# Designing a minibinder against Csm6

The target is a Csm6 6H domain-containing protein from Bacillota.

Target sequence: MYVEEYESFVQRFNEGRYHEAYEALQDLWQRNTTKRFYKGLIQVAGAYRHWEDGNLFGAASLFHSAAEILREFAPRHQGMEIEELLPQLEACLQVVLRKNEDRAGTYHLPAIRLKVEGLTEGRAEEAGS

Starting binder sequence: MEEEKKEVIELIKEFFEKLNALKTPEEKKEKKDELIEIYEKIKELMIKMGKFDFDGFFENPEEIIDLVLDEKSPPSINKIMKDYMLDLLE

In silico complex, binder last:
Amino acid sequence: MYVEEYESFVQRFNEGRYHEAYEALQDLWQRNTTKRFYKGLIQVAGAYRHWEDGNLFGAASLFHSAAEILREFAPRHQGMEIEELLPQLEACLQVVLRKNEDRAGTYHLPAIRLKVEGLTEGRAEEAGS
Amino acid sequence: MEEEKKEVIELIKEFFEKLNALKTPEEKKEKKDELIEIYEKIKELMIKMGKFDFDGFFENPEEIIDLVLDEKSPPSINKIMKDYMLDLLE
């Protein structure tokens, strides 16, 4: 149904394994560097990695850039619900901005959930399709 | 190291002074290449100092400069960028 690298990205991302998600899509994106959709997705994973490394500039810039890129693909692209993804990206960006304003504070990024038709619906797909 | 750190601090100061002086789209277009050049020098020196600048998710420095010049970017992005660069020098 979907390219294997894309499926792996979605699965690993939704498990919170952002480094593994990044690696799964990186090869596909390199072969398709003009494919803005993949660029937007890899930037979301990259933003989480920057956050984990304490790089607030990297996190803020990539959450913002990813939202700008992925907005082009709303409401849905390659089975992914983009309309629902965009507010989640904005919520993450706001947490990063807040952390920069209050460096001593403890903050957690919301866990983004990617919804992809026929992939994140597992049991229903197997039973009905 | 101390001489390189002083040079990087002066480049960071120059970069943000020039960035914050830009008000119009015409000014931004005129000075964009200069900002890219200063950014590249800062990055080169920080890499030599063992300070890592993790921007591999952008295709090139132009995209980073476009982001910081773009009015749609978070209003605080310039401050966050400056804070990050200075934090790396500590």
């Amino acid at each position: 149904m979907y390219v294997e690298e894309y499926e792996s990205f979605v699965q690993r991302f939704n498990e919170g394994r952002y480094h593994e998600a990044y690696e799964a899509l990186q090869d596909l994106w390199q072969r398709n560097t003009t494919k803005r959709f993949y660029k937007g997705l890899i930037q979301v994973a990259g933003a989480y990695r920057h956050w984990e490394d304490g790089n607030l500039f990297g996190a803020a810039s990539l959450f913002h850039s990813a939202a700008e890129i992925l907005r082009e693909f709303a409401p849905r692209h390659q089975g992914m619900e983009i309309e629902e993804l965009l507010p989640q990206l904005e919520a993450c960006l706001q947490v990063v901005l807040r952390k920069n304003e209050d460096r001593a504070g403890t903050y957690h990024l919301p866990a983004i959930r990617l919804k992809v038709e026929g992939l994140t619906e597992g049991r229903a797909e197997e039973a009905g399709s | 190291m101390e001489e390189e750190k002083k040079e990087v601090i002066e480049l960071i100061k120059e970069f943000f002074e020039k960035l914050n002086a830009l008000k119009t789209p015409e000014e931004k277009k005129e000075k964009k290449d200069e900002l890219i050049e200063i950014y590249e020098k800062i990055k080169e020196l920080m890499i030599k100092m063992g300070k890592f600048d993790f921007d591999g998710f952008f295709e090139n420095p132009e995209e980073i400069i476009d982001l910081v010049l773009d009015e749609k970017s978070p209003p605080s992005i310039n401050k966050i960028m400056k804070d990050y660069m200075l934090d790396l020098l500590e």

All structures and effects described here are model predictions, and none has been checked by experiment.

## The charged edges and helix 4

Each step mutates the template, the best binder so far. Step 1 changes glutamate 10 to aspartate, glutamate 59 to alanine and aspartate 83 to asparagine, and predicted binding is greatly reduced. Position 10 has no steady target contact either way. Ala59 gives up glutamate's packing on target Trp29 and salt bridge to Lys39, while neutral Asn83 only grazes target Arg103. Both edges lose a charge pair, and binder Phe57 slips away from target Tyr22, Gln43 and Gly46.

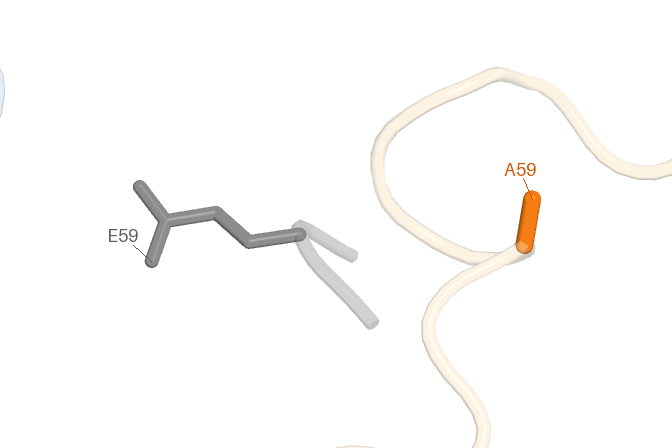
Glutamate 59 to alanine, with the old binder laid onto the new pose: old side chains are gray, new ones orange and target residues blue, though none is near enough to draw here. The close-ups each come from a single predicted structure, whose polar contacts are dashed; some don't hold up in repeat predictions, and the text doesn't count them.

Step 2 takes isoleucine 77 to valine and aspartate 83 to leucine, which is predicted to be very damaging. In the template, Ile77 packs on target Phe57 and Ala60. Valine has less reach, and leucine cannot form a salt bridge with target Arg103. Either could matter, but the variant has no reliable placement to inspect.

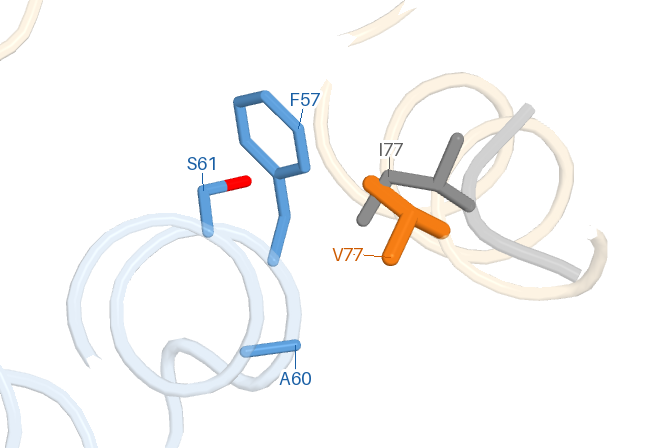
Isoleucine 77 to valine, beside target Phe57, Ala60 and Ser61.

In step 3, phenylalanine 54 to glutamine and isoleucine 80 to arginine make the modelled interface deteriorate severely, leaving the binder's position uncertain. Binder Phe54 has only marginal contacts, whereas Ile80 lies against target Leu56, Phe57 and Asn100. A long, charged arginine plausibly suits that largely nonpolar patch poorly.

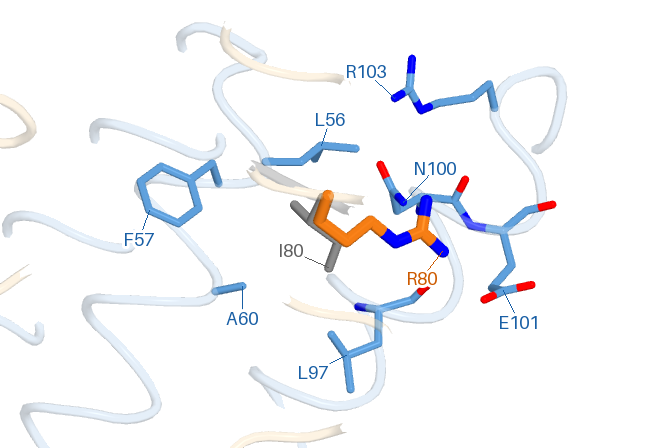
Isoleucine 80 to arginine, laid onto the template's pose near target Leu56, Phe57 and Asn100.

## The aromatic loop and the neighbouring helices

Step 4 pairs phenylalanine 57 to glutamate with isoleucine 77 to glutamine, and the modelled interaction gets much weaker. The binder's Phe57 ring sits among target Tyr22, Gly46, His50 and Leu62. Glutamate keeps the backbone hydrogen bond to target Gln43 and adds a hydrogen bond to Tyr22, but loses Gly46 and His50. Gln77 stops packing on target Phe57 and Ala60. Burying a charge and losing nonpolar packing are both possible costs.

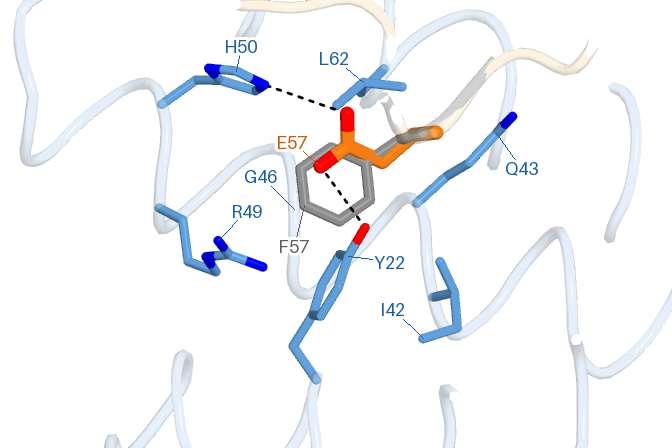
Binder phenylalanine 57 to glutamate, among target Tyr22, Gln43, Gly46, His50 and Leu62.

Valine 68 to alanine and methionine 81 to leucine, in step 5, are expected to hurt badly. Neither residue at 68 makes steady target contact, and Leu81 packs on target Phe57 as methionine does, so the local contacts explain little. Farther away, binder Phe57 again loses target Tyr22, Gln43 and Gly46.

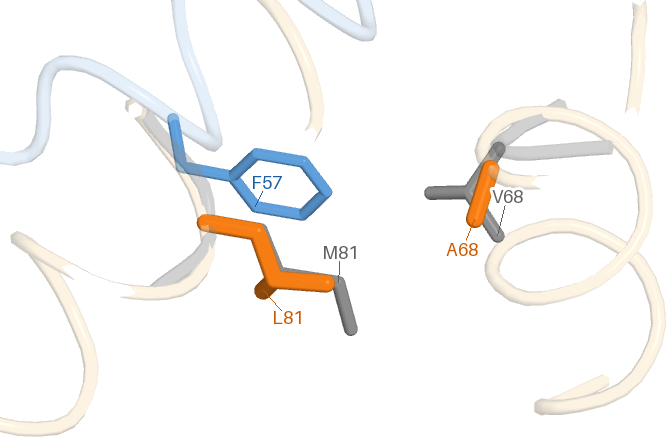
Methionine 81 to leucine and valine 68 to alanine, with target Phe57.

Step 6 changes phenylalanine 57 to leucine and leucine 67 to arginine, and predicted binding is sharply reduced. Leu57 merely brushes target His50 and Leu62, and the backbone hydrogen bond to Gln43 disappears. Arg67 packs on target Ser65 instead of Ser61 and His64. The salt bridges from binder Glu59 and Lys72 also break, so the disturbance reaches well beyond the mutated residues.

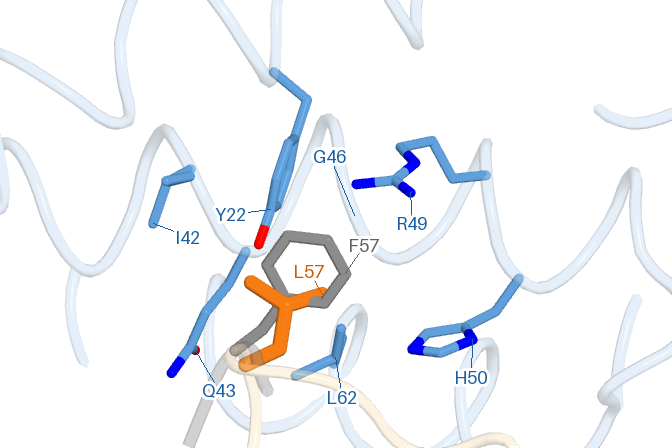
Binder phenylalanine 57 to leucine, with target Tyr22, Gln43, His50 and Leu62.

Step 7 combines phenylalanine 54 to glycine, phenylalanine 58 to tryptophan and isoleucine 77 to valine. The modelled interface deteriorates greatly, and no convincing arrangement emerges. Binder Phe58 normally rests on target Ser61, Leu62 and Ser65, where tryptophan may be too bulky. Glycine could also loosen the loop, and Val77 shortens a packing side chain.

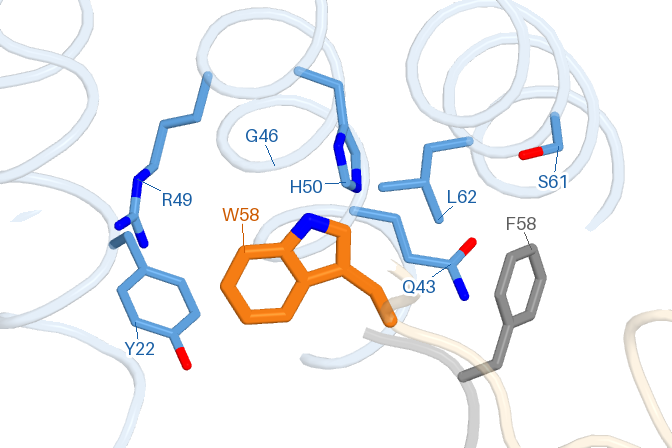
Phenylalanine 58 to tryptophan, laid onto the template's pose near target Ser61 and Leu62.

## Helix 4 and the stretch leading into it

Step 8 changes isoleucine 77 to leucine and aspartate 87 to glutamate, and predicted binding is improved. Leu77 keeps target Phe57 and exchanges Ala60 for Ser61, while the longer Glu87 preserves the salt bridge to target Arg103. Both retain the original chemistry in a new shape, and both generally suit helices better than the residues they replace. Their contributions cannot be separated, and the pair enters the template.

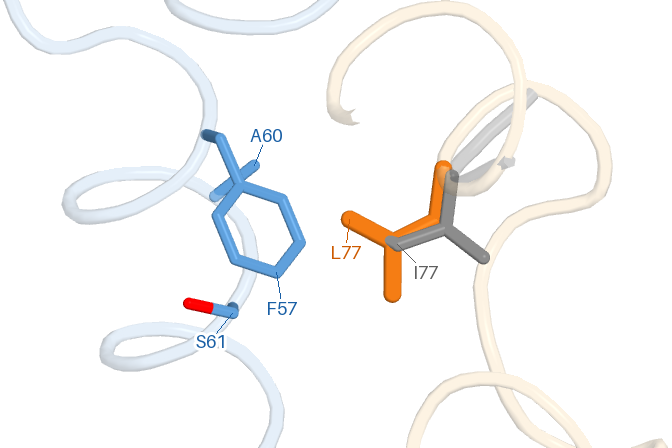
Isoleucine 77 to leucine, with target Phe57, Ala60 and Ser61.

With aspartate 70 to serine and tyrosine 84 to phenylalanine, step 9 makes the modelled interaction weaker. Position 70 has no steady target contact before or after, and Phe84 keeps the packing on target Asn55 and Phe57. The tyrosine hydroxyl bonds to Asn55 in the starting design but not in this template, so the contacts offer no clear explanation.

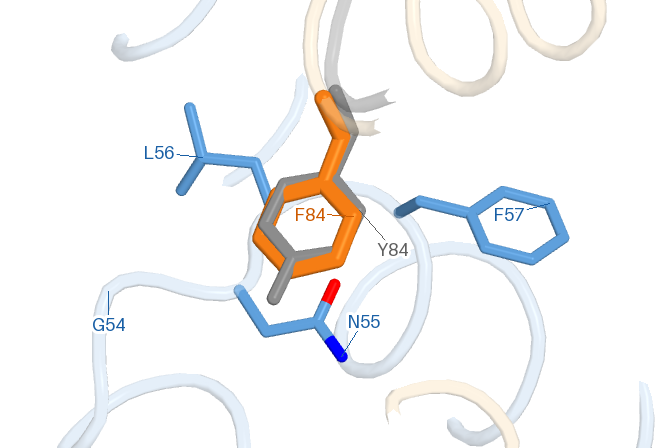
Tyrosine 84 to phenylalanine, next to target Asn55 and Phe57.

Step 10 brings leucine 67 to valine, serine 76 to glutamate and isoleucine 80 to alanine, and the modelled interface improves. Val67 keeps only target Ser61, releasing His64 and Ser65, and Ala80 keeps only target Phe57. Glu76 packs on target Leu97, which serine scarcely reaches. Binder Ile64 and Val68 now meet target Phe57, and Asp70 hydrogen-bonds to target His64. Smaller side chains may let the helices settle differently. All three mutations join the template.

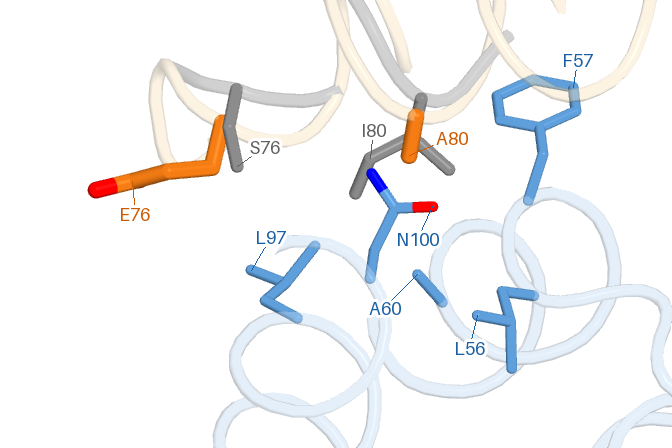
Isoleucine 80 to alanine and serine 76 to glutamate, with target Phe57, Leu97 and Asn100.

Lysine 72 to methionine and methionine 81 to aspartate, in step 11, are predicted to be highly damaging, and the binder cannot be placed with confidence. Lys72 forms a salt bridge with target Glu68, despite the like charge of nearby Arg71. Methionine cannot replace that bridge, and Asp81 would put a charge against the target's Phe57 ring.

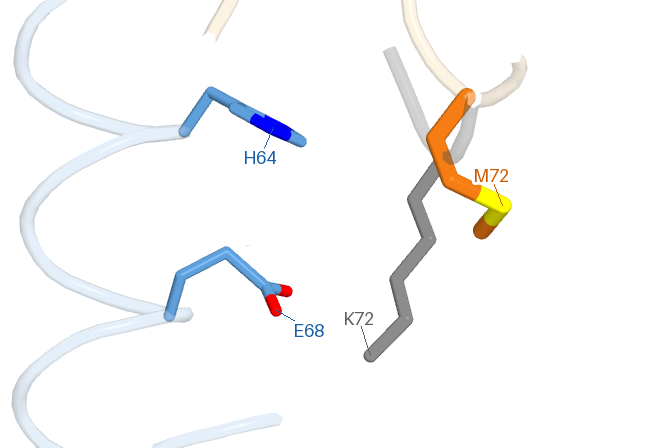
Lysine 72 to methionine, laid onto the template's pose near target His64 and Glu68.

Step 12 changes glutamate 76 to threonine and alanine 80 to tyrosine, and predicted binding is strongly reduced. Thr76 hardly reaches target Leu97. Tyr80 spreads across target Phe57, Ala60, Leu97 and Asn100, but binder Leu77 loses target Ala60 and Asp83 loses a hydrogen bond to target Asn100. The large ring may make its contacts at its neighbours' expense.

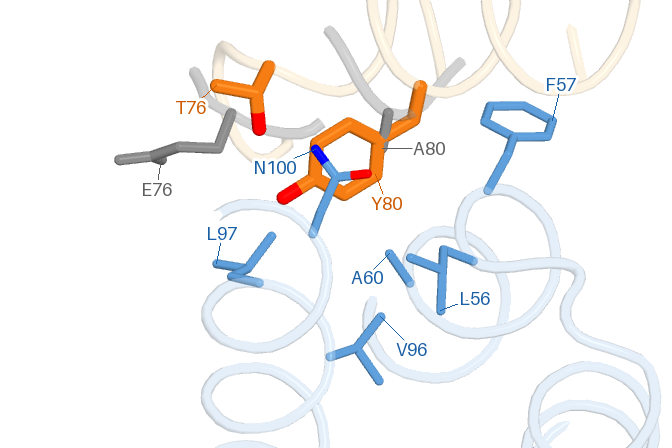
Alanine 80 to tyrosine and glutamate 76 to threonine, with target Phe57, Ala60, Leu97 and Asn100.

In step 13, serine 73 to tyrosine, aspartate 83 to histidine and glutamate 87 to tyrosine make the modelled interaction far weaker. Tyr73 trades serine's hydrogen bond to target His64 for one to Ser61, and packs on target Phe57, Ser61 and His64. His83 drops the bond to target Asn100, and Tyr87 the bridge to Arg103. The binder shifts, perhaps to accommodate Tyr73, and its Phe57 leaves target Tyr22 and Gly46.

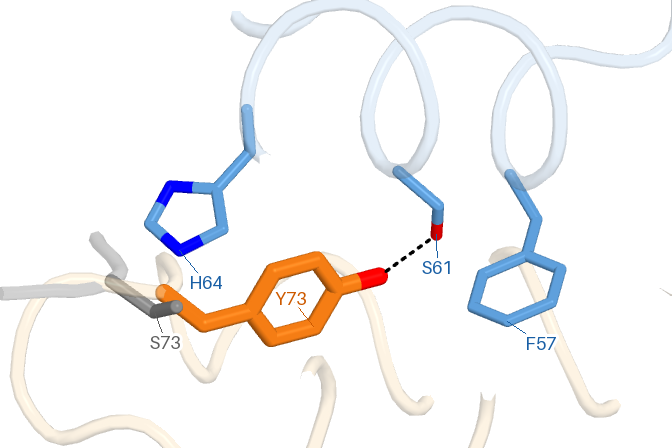
Serine 73 to tyrosine, with target Phe57, Ser61 and His64.

## The two loops and their flanking helices

Step 14 takes phenylalanine 54 to tryptophan, phenylalanine 58 to leucine and proline 74 to lysine, and is expected to hurt. Trp54 loses the packing on target Phe57, and Leu58 retains only target Leu62. Lys74 keeps proline's contacts with target Leu93 and Leu97 and adds a salt bridge to Glu90. That gain apparently cannot offset the losses in the aromatic loop, which include binder Glu59's bridge to target Lys39.

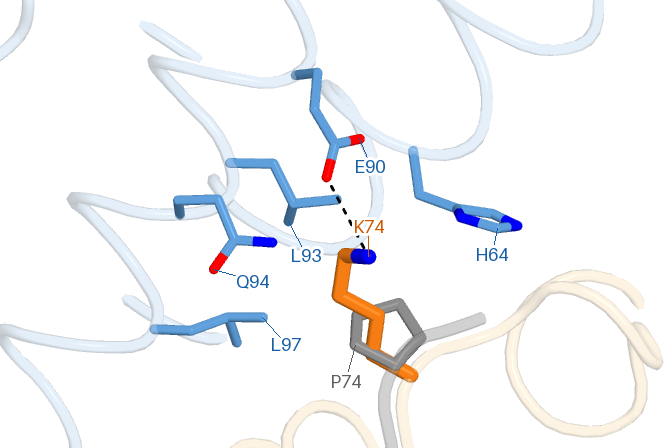
Proline 74 to lysine, with target Glu90, Leu93 and Leu97.

Step 15 changes phenylalanine 58 to asparagine, lysine 72 to histidine and alanine 80 to glycine. The modelled interface deteriorates drastically, with no dependable docking position. Asparagine offers little nonpolar surface to target Leu62, mostly neutral histidine is a poor partner for target Glu68, and glycine tends to destabilize helices. Any of these could contribute.

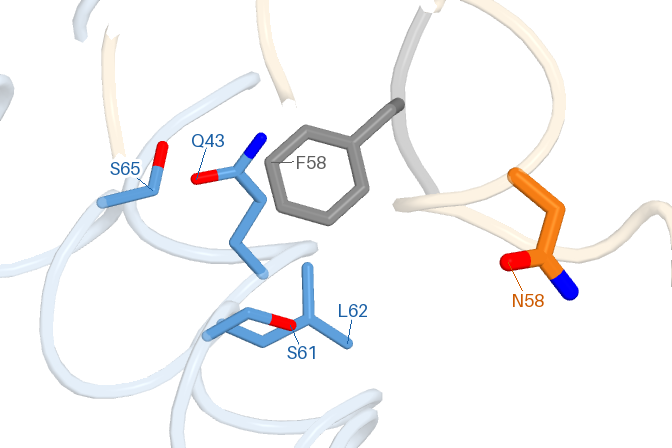
Phenylalanine 58 to asparagine, laid onto the template's pose near target Ser61, Leu62 and Ser65.

For step 16, valine 67 to leucine and lysine 72 to serine, predicted binding is greatly reduced. Leu67 regains target His64, while binder Asp70 loses its hydrogen bond to that residue. Ser72 makes no salt bridge to target Glu68. Leucine occupies position 67 in earlier templates, so the missing lysine is a reasonable suspect, though it is not tested alone.

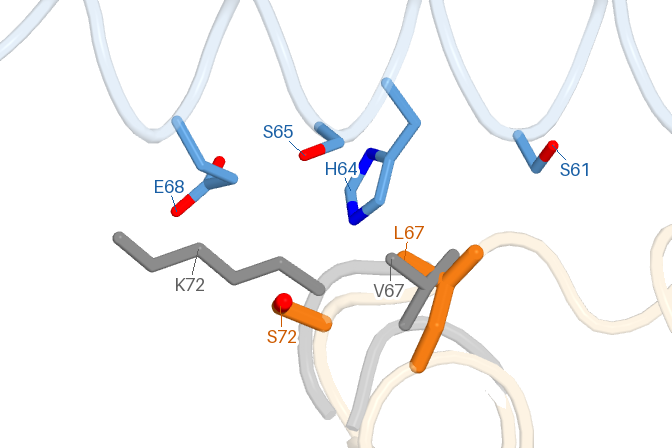
Valine 67 to leucine and lysine 72 to serine, with target Ser61, His64 and Glu68.

Step 17 combines phenylalanine 54 to tyrosine, phenylalanine 57 to glutamine and glutamate 87 to histidine, and predicted binding is essentially unchanged, so the template stays. Tyr54 and His87 lose steady target contact. Gln57 gives up target Arg49 and His50, but keeps Tyr22, Gly46, Leu62 and the backbone bond to Gln43, and adds a hydrogen bond to Tyr22. Neither a ring at 57 nor the bridge to target Arg103 seems indispensable here.

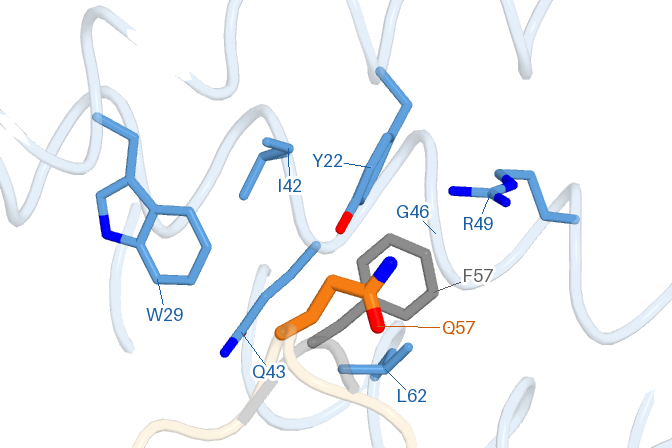
Binder phenylalanine 57 to glutamine, among target Tyr22, Gln43, Gly46 and Leu62.

Lysine 72 to leucine and glutamate 76 to leucine, in step 18, are predicted to be severely damaging, and the arrangement of the complex becomes uncertain. Leu76 might seem a natural partner for target Leu97, but the pair strips two charges from the binder, including the one that pairs with target Glu68.

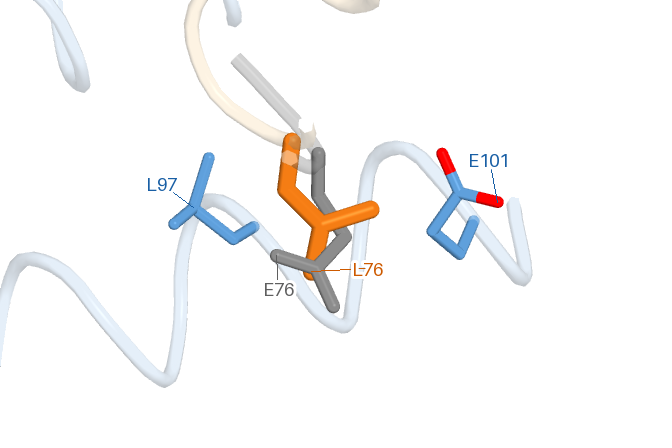
Glutamate 76 to leucine, with target Leu97 and Glu101.

Step 19 changes valine 67 to isoleucine, glutamate 76 to threonine and glutamate 87 to methionine, and the modelled interaction gets much weaker. Ile67 adds target Ser65 to its contact with Ser61, Thr76 only skims target Leu97, and Met87 forfeits the bridge to target Arg103. Since step 17 tolerates losing that bridge, positions 67 and 76 are the likelier causes.

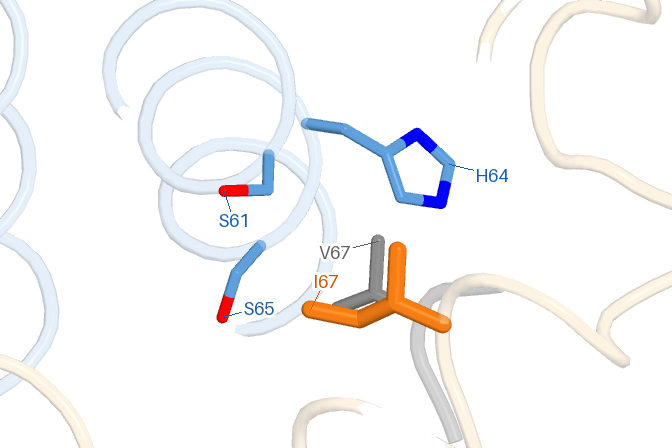
Valine 67 to isoleucine, with target Ser61, His64 and Ser65.

## What the target asks of a binder

The best design comes from step 10. It carries Val67, Glu76, Leu77, Ala80 and Glu87, with a confidently modelled interface and better predicted binding than the start.

Final sequence: MEEEKKEVIELIKEFFEKLNALKTPEEKKEKKDELIEIYEKIKELMIKMGKFDFDGFFENPEEIIDVVLDEKSPPELNKAMKDYMLELLE

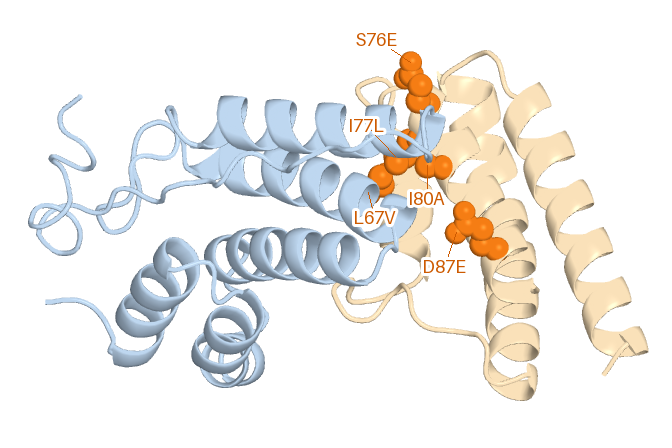
The final complex, with the target pale blue, the binder pale orange and side chains that differ from the start as orange spheres.

Every step changes several residues, so preferences at single positions are inferences. The predictions favor a binder loop seated against target Tyr22, Gln43, Gly46 and Leu62, with phenylalanine or possibly glutamine at 57, and phenylalanine at 58. They also favor nonpolar cover for the target's Phe57, supplied by binder Leu77, Met81, Tyr84 and their neighbours, with compact residues at 67 and 80.

Around this core, the favored polar residues are binder Glu59 and Glu63 facing target Lys39, Lys72 facing Glu68, Asp70 and Ser73 at His64, Glu76 against Leu97, and Asp83 near Asn100. The charge at 87 appears more negotiable.

The predictions argue against removing Lys72, placing charges on the nonpolar core, or adding bulk at 58, 73 or 80. Above all, they favor a side chain that fits without displacing its neighbours over one that simply touches more of the target.